# Nanobody design against a TrmB domain-containing protein

The target was a transcription regulator TrmB N-terminal domain-containing protein from Bifidobacterium myosotis, possibly just one domain of it. Its binding site combined an extended stretch near the N-terminus with neighboring helices and loops.

Target sequence: MSSRLVRDTVDLSEQERQVYAFIQQRRGAQSDDVAGLLRVGKRQAQKILARLVDCGLLRRVGAGRSTRYMLVGEVSK

Starting nanobody (VHH): QVQLVESGGGSVQPGESLRLSCQASGRIESLIFMAWYRQAPGKQRELVARIFRGGFTDYGDSAWGRFTISRDNTRNTVYLQMTSLNVEDTAVYYCNGALLSRGDTFTLYLYWGRGTQVTVSS

Predicted structure:
Amino acid sequence: MSSRLVRDTVDLSEQERQVYAFIQQRRGAQSDDVAGLLRVGKRQAQKILARLVDCGLLRRVGAGRSTRYMLVGEVSK
Amino acid sequence: QVQLVESGGGSVQPGESLRLSCQASGRIESLIFMAWYRQAPGKQRELVARIFRGGFTDYGDSAWGRFTISRDNTRNTVYLQMTSLNVEDTAVYYCNGALLSRGDTFTLYLYWGRGTQVTVSS
């Protein structure tokens, strides 16, 4: 008897892929860095980053103007 | 793929403690995090706690200061230690695991357990 898996998928956009790779390479970024990368407004950059945080791919560190986004990924400590 | 089995739910009185367990099996070495979500009647499912492969943890607003997530790598089990429970904590608690696809696709696969009921009432 085969068991059923309860699985959802979240496909990530090309912009989200670009942001993820960018942050991976830099070891973190602020929303202004992402806005510059994608040539979008600050609000749009924050929406993209918020989705990546919600998905569990990034974590938010700091508060207010010092907020940075970092990979959570598979790094072991 | 990945199977998640929750246990440890039950009925308790306000102020008491309860420990939930989630045992993972299958391709668990590829999971980037495991998490607990909960859903109360009439409410949306919300994050309670999340533990990442590297040991970093993340907590939802409802869990602050009262709940602790931990992992036993030898048993492939994630725990949610709940203390100072109140009626608002009554919900079905779901174990969640996430696998990030590698290669040509950029896809997050989310696996869910069937849930375990926690009821807090006097």

All structures and binding outcomes described here were computed, not measured. Residues are numbered sequentially along each chain, without an antibody numbering scheme.

In the starting model, the binder's CDR3 and the framework just after it ran alongside the target, pairing backbones with target Val6, Asp8, Val10 and Leu12. CDR1 and CDR2 lay around target Gly56, Arg59 and Val72. Each step mutated the best design so far, called the working design, and was compared with it.

## Step 1: R53H+L108K+Y111I

Binder Arg53 had no steady contact, Leu108 paired with the backbone of target Val10 and rested against Cys55, and binder Tyr111 lay against target Arg7. The variant ranked far lower and was discarded. It could not be placed confidently on the target. Burying a charged lysine may have been costly, but the three effects could not be separated.

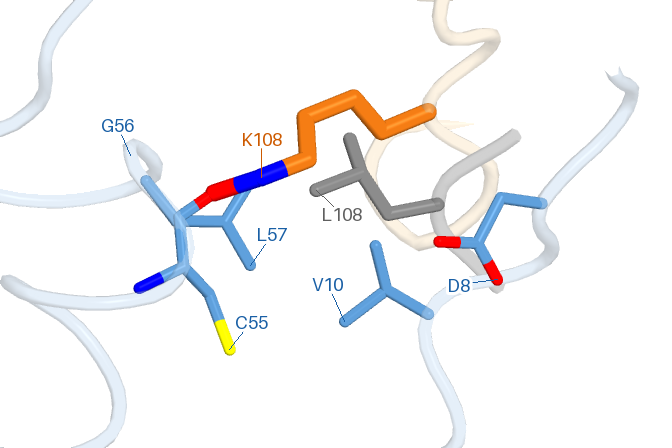
L108K, with the old side chain gray, the new one orange, and target residues, including Val10, Cys55 and Leu57, blue. Dashes in these pictures mark polar contacts in a single prediction; the text counts only contacts that most of the models share.

## Step 2: F52Y+F106Y+Y109Q

Binder Phe52 contacted target Gly56 and Val72; Phe106 nestled among target Leu12, Arg17 and Tyr20; and Tyr109 covered target Arg7 and Thr9. Computed binding went down sharply, so the starting design stayed. No reliable complex emerged, and this step alone could not show which mutation was responsible.

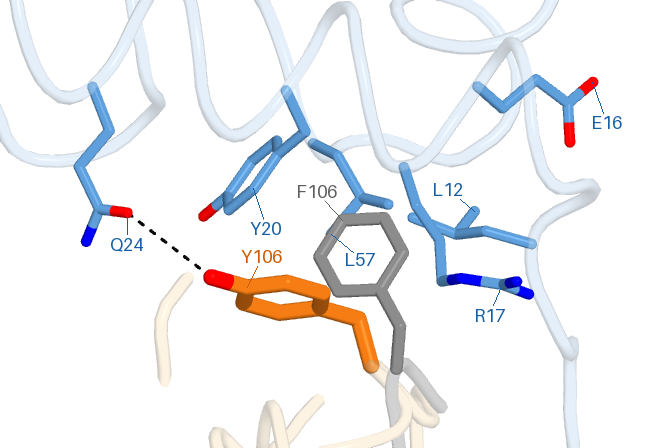
F106Y among target Leu12, Arg17 and Tyr20.

## Step 3: Y109P

Binder Tyr109, over target Arg7 and Thr9, sat midway along the paired stretch of CDR3. Proline was predicted to be severely damaging and was rejected. The binding mode became uncertain, plausibly because proline both removed the aromatic ring and distorted the strand.

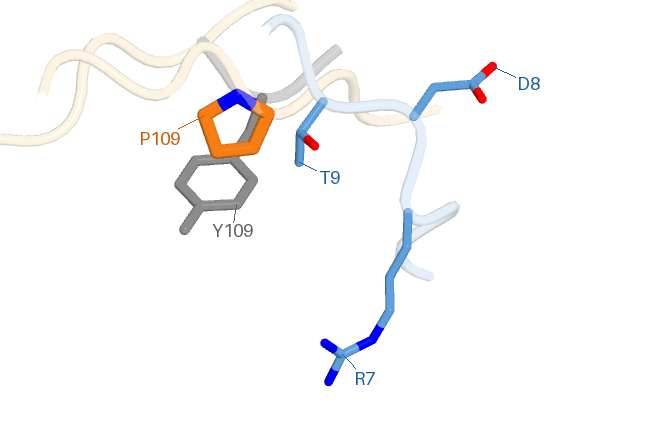
Y109P beside target Arg7, Asp8 and Thr9.

## Step 4: Y109Q

Glutamine replaced the same binder tyrosine, facing target Arg7 and Thr9. The variant came out far behind in the prediction and was dropped, with no dependable placement. Since glutamine fits strands well, losing the ring was the likelier problem. This mutation alone could have accounted for step 2.

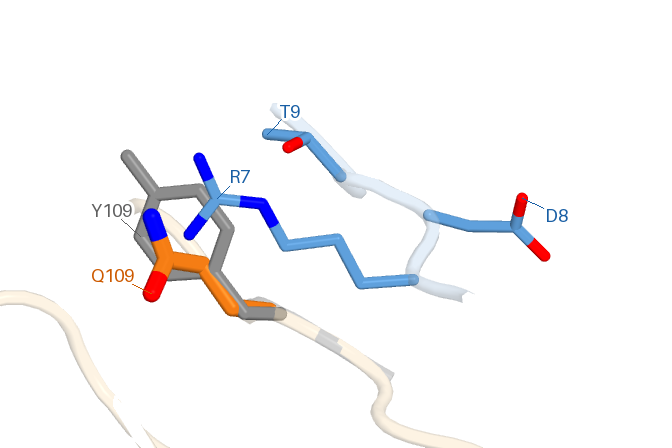
Y109Q beside target Arg7, Asp8 and Thr9.

## Step 5: R50Q+F52Q+L108T

Binder Arg50 grazed target Val53 through Gly56, Phe52 met target Gly56 and Val72, and the Leu108 side chain met target Cys55. The combination ranked much lower and was set aside. No convincing complex formed in the model. Making two hydrophobic contacts more polar probably hurt, although neither change was isolated.

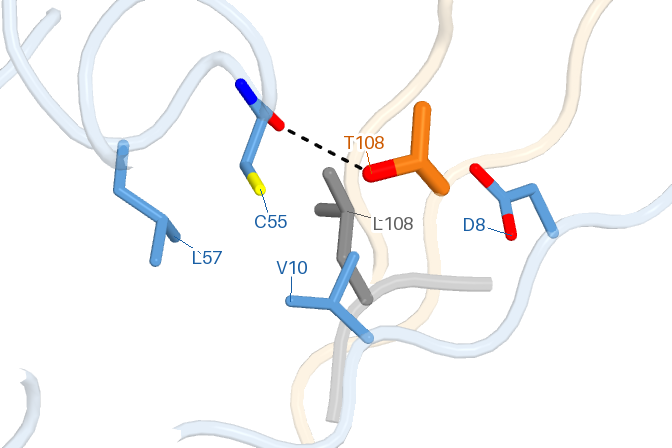
L108T near target Val10, Cys55 and Leu57.

## Step 6: F33Y+F56Y

Binder Phe33 in CDR1 lay against target Gly56, and Phe56 in CDR2 against target Arg59. Adding a hydroxyl to each was predicted to be advantageous, and both mutations entered the working design.

Binder Tyr33 kept its packing and hydrogen-bonded to the backbone of target Cys55, while Tyr56 also reached target Val72. Elsewhere, binder Arg50 gained a hydrogen bond to the target Val53 backbone, Phe106 reached target Leu57, and Tyr111 reached target Leu5. The pair probably helped by adding contacts while preserving both rings.

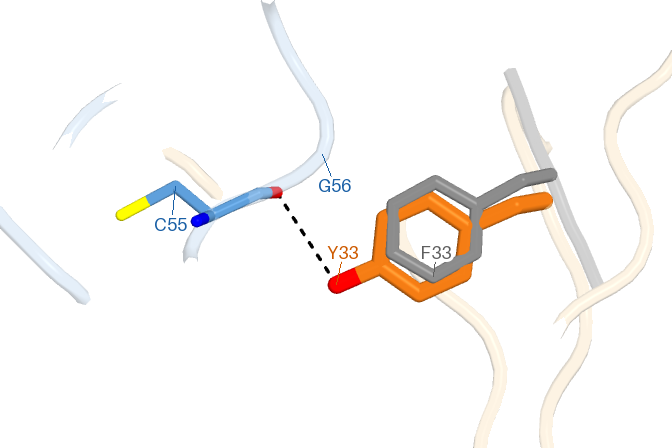
F33Y next to target Cys55 and Gly56.

## Step 7: D104Y

Binder Asp104 in CDR3 now only brushed target Arg17. Tyrosine was predicted to be tolerated, ranking about the same, and was not adopted. Its backbone hydrogen-bonded to that arginine, while binder Phe106 lost contact with target Leu57. The side chain at this position apparently mattered little.

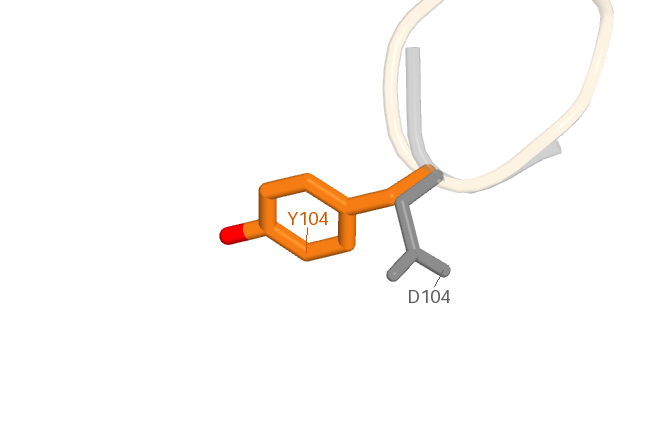
D104Y, with no target residue close enough to be drawn.

## Step 8: F52L

Binder Phe52 in CDR2 spanned target Gly56 and Val72. With leucine, computed binding went down, so phenylalanine stayed. Leucine kept only the Val72 contact, suggesting that a broad, flat ring was better at covering the backbone exposed by glycine.

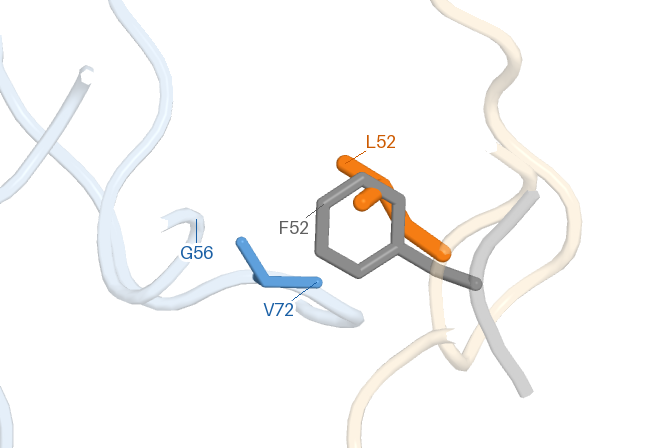
F52L facing target Gly56 and Val72.

## Step 9: Y33Q+F106I

Binder Tyr33 engaged target Cys55 and Gly56, while Phe106 sat among target Leu12, Arg17, Tyr20 and Leu57. This pair fell far behind in the prediction and was discarded. Its position on the target was unresolved, and the loss of either aromatic ring could have been responsible.

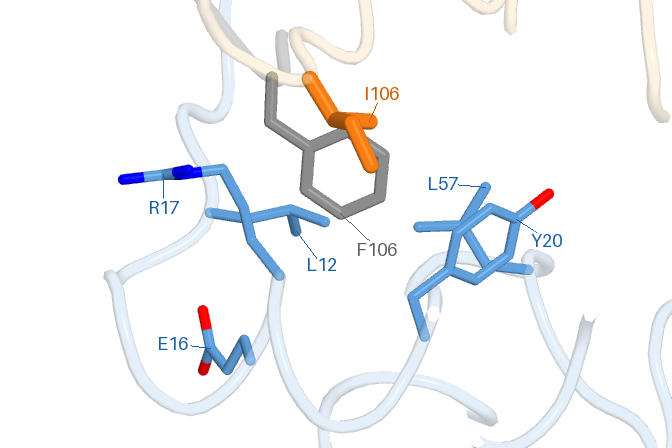
F106I among target Leu12, Arg17, Tyr20 and Leu57.

## Step 10: T105Q+L108P

Binder Thr105 skimmed target Arg17, whereas Leu108 paired with target Val10 and touched Cys55. The mutations were predicted to be highly damaging, and neither was kept. No trustworthy arrangement resulted. Proline was the stronger suspect, because it lacks the amide hydrogen used in strand pairing.

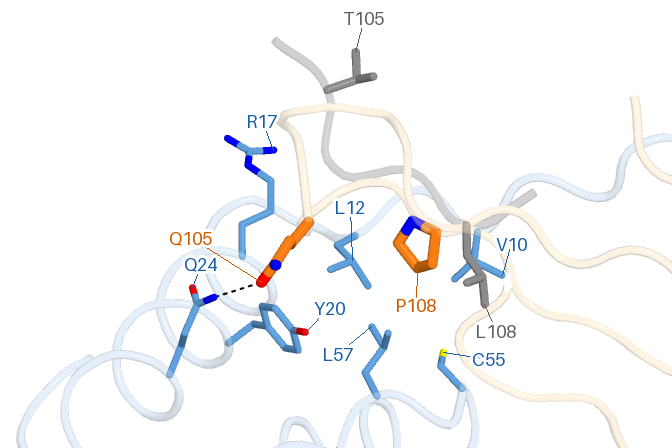
T105Q+L108P with target Val10, Arg17 and Cys55.

## Step 11: R50K

Binder Arg50 in CDR2 hydrogen-bonded to the backbones of target Val53 and Asp54. Lysine ranked lower, and arginine remained. Lys50 made no steady contact, binder Tyr33 lost its bond to target Cys55, and Phe106 lost target Leu57. Positive charge alone seemed insufficient; arginine's longer, forked group probably suited these backbone carbonyls.

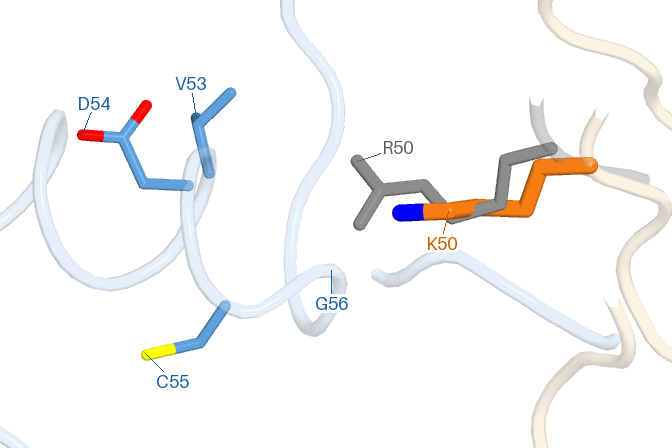
R50K near target Val53, Asp54, Cys55 and Gly56.

## Step 12: T107E

Binder Thr107 touched target Thr9 and hydrogen-bonded to target Asp11. Computed binding dropped steeply, and the mutation was rejected. The model gave no reliable geometry. Glutamate may have been repelled by the aspartate, besides removing a hydrogen-bond donor that favors strands.

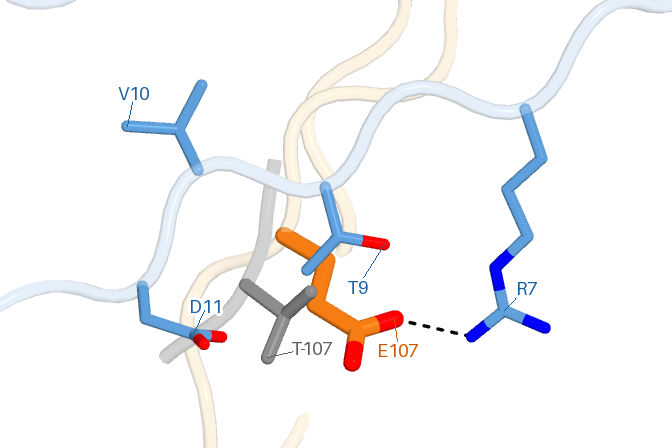
T107E beside target Thr9 and Asp11.

## Step 13: R50L+F106H+L110V

Binder Arg50 bonded to target Val53 and Asp54, Phe106 occupied the patch around target Leu12 and Tyr20, and Leu110 paired with target Asp8 while contacting Val10. The variant ranked far lower and was abandoned. It had no well-defined binding mode. Lost hydrogen bonds, a more polar ring or a shorter hydrophobic side chain could each have contributed.

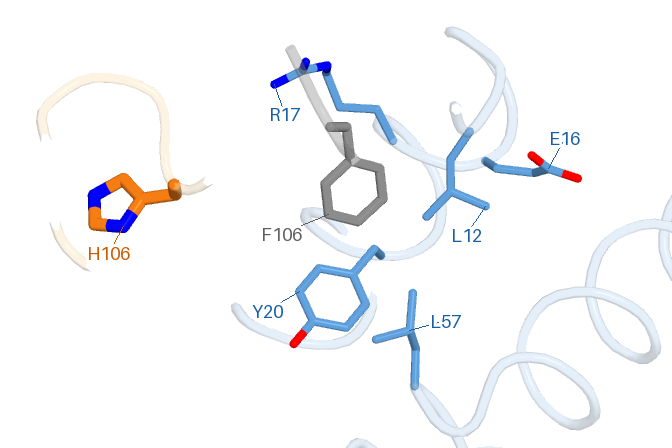
F106H, laid onto the earlier design's pose, with target Leu12, Arg17 and Tyr20.

## Step 14: S101Y+R102P+F106W

In CDR3, binder Ser101 had no steady contact, Arg102 grazed target Tyr20 and Gln24, and Phe106 lay among target Leu12, Arg17, Tyr20 and Leu57. The prediction put this set far behind, leaving the working design unchanged. Placement was again uncertain. Tryptophan may have been too bulky, or proline may have reshaped the loop.

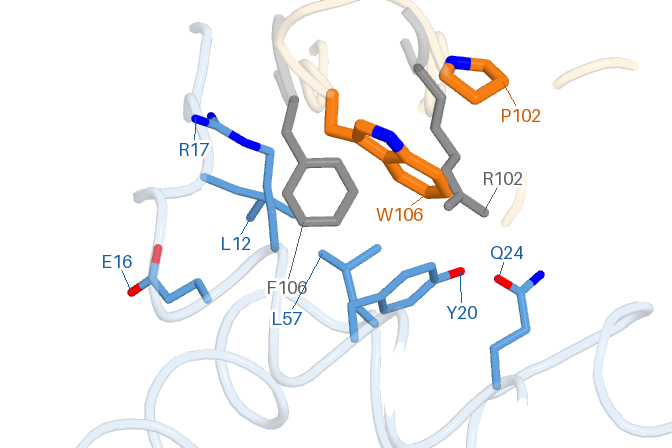
R102P+F106W with target Leu12, Arg17, Tyr20 and Gln24.

## Step 15: L110T

Binder Leu110 paired backbones with target Asp8 and laid its side chain against target Val10. Threonine was predicted to be very damaging and was not retained. No credible complex was found. Since threonine can make the same backbone bonds, reduced hydrophobic packing was the likely cause.

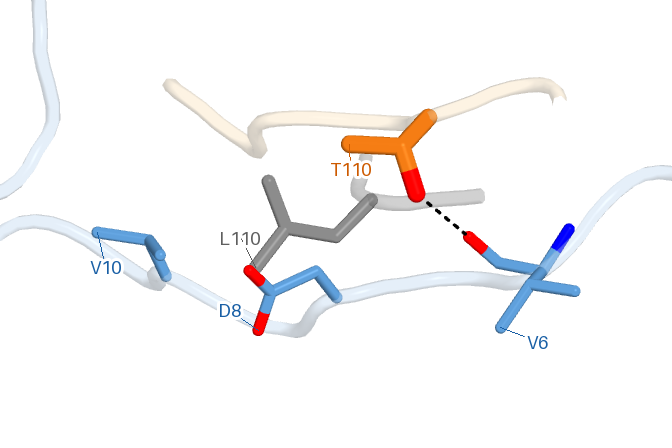
L110T alongside target Val6, Asp8 and Val10.

## Step 16: Y111H

Binder Tyr111 rested on target Leu5 and Arg7. Computed binding went far down with histidine, so tyrosine stayed. The variant could not be positioned reliably. A smaller, more polar ring probably covered those side chains less well.

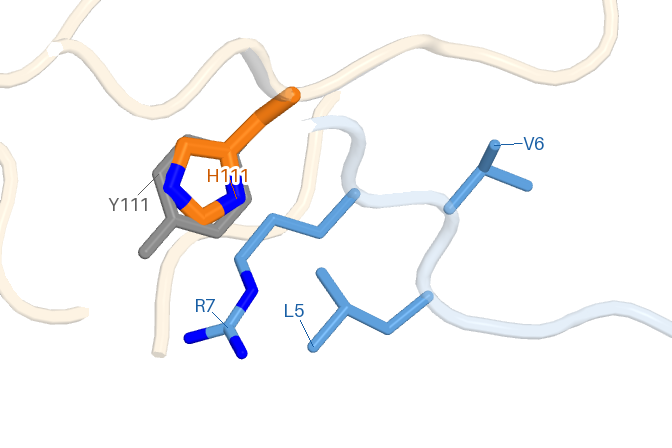
Y111H, laid onto the earlier design's pose, with target Leu5, Val6 and Arg7.

## Step 17: R102I

Binder Arg102 made only glancing contact with target Tyr20 and Gln24. Isoleucine came out ahead in the prediction and joined the working design. Ile102 packed against target Tyr20, and the backbone of binder Thr105 gained a hydrogen bond to target Arg17. A compact hydrophobic side chain apparently suited this aromatic surface better than a flexible, charged one.

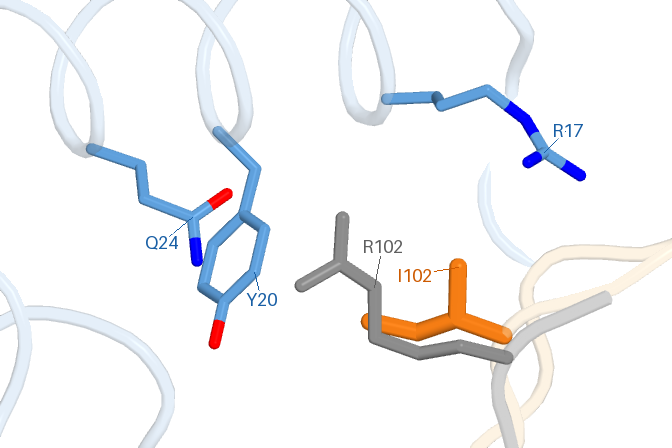
R102I near target Arg17, Tyr20 and Gln24.

## Step 18: F52Y+L99E+S101Y

Binder Phe52 covered target Gly56 and Val72, while Leu99 and Ser101 in CDR3 had no steady target contact. The variant ranked higher, and all three mutations were carried forward.

Binder Tyr52 kept both contacts and added a hydrogen bond to the target Gly56 backbone; Glu99 and Tyr101 made no steady contact. Binder Arg50 lost its bond to target Val53, Asp104 its backbone bond to target Arg17, and Thr107 its packing against target Thr9. The new hydrogen bond offered a plausible explanation, but indirect effects of the other mutations remained possible. F52Y and S101Y had appeared in steps 2 and 14, where their companions probably caused the predicted losses.

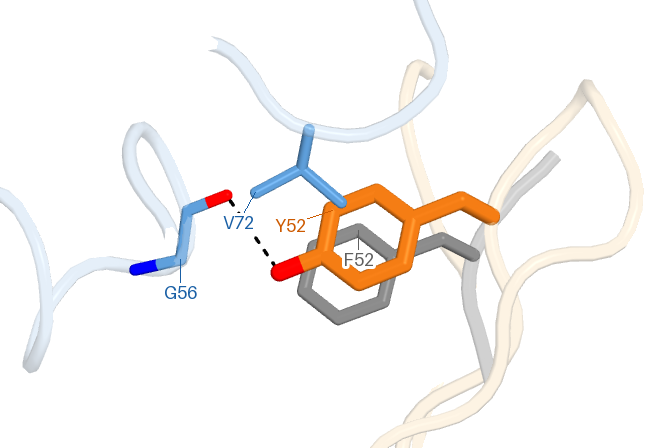
F52Y facing target Gly56 and Val72.

## The resulting design

The overall best design carried F33Y+F52Y+F56Y+L99E+S101Y+R102I. It ranked far higher than the start, and its interface was predicted with moderate confidence.

Final nanobody: QVQLVESGGGSVQPGESLRLSCQASGRIESLIYMAWYRQAPGKQRELVARIYRGGYTDYGDSAWGRFTISRDNTRNTVYLQMTSLNVEDTAVYYCNGAELYIGDTFTLYLYWGRGTQVTVSS

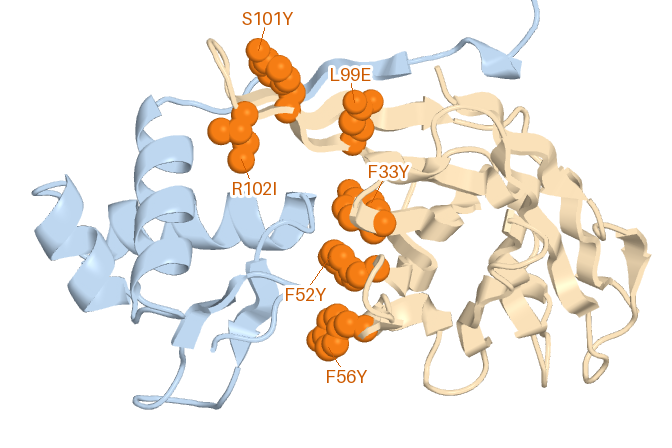
The whole final complex, with the target pale blue, the binder pale orange, and side chains that differ from the start as orange spheres.

## What this target wants from a binder

The predictions favored an intact binder strand from Phe106 to Trp112, paired with target Val6 through Leu12. Along it, they preferred leucines at 108 and 110 against target Cys55 and Val10, tyrosines at 109 and 111 around target Arg7, and threonine at 107 facing target Asp11. Phenylalanine at 106 appeared to suit the patch around target Tyr20, although positions 106 and 108 were only mutated alongside others.

Around this strand, the predictions favored hydrophobic isoleucine at binder position 102 against target Tyr20, and tyrosine at 56 against target Arg59 and Val72. They also favored binder Arg50, Tyr33 and Tyr52 hydrogen-bonding to the target backbone from Asp54 to Gly56, though the new tyrosines were only tested in combinations.

The predictions argued against proline in the paired strand, an acidic residue facing target Asp11, lysine at binder position 50, and smaller or more polar replacements that gave up the aromatic rings and leucines packed against the target.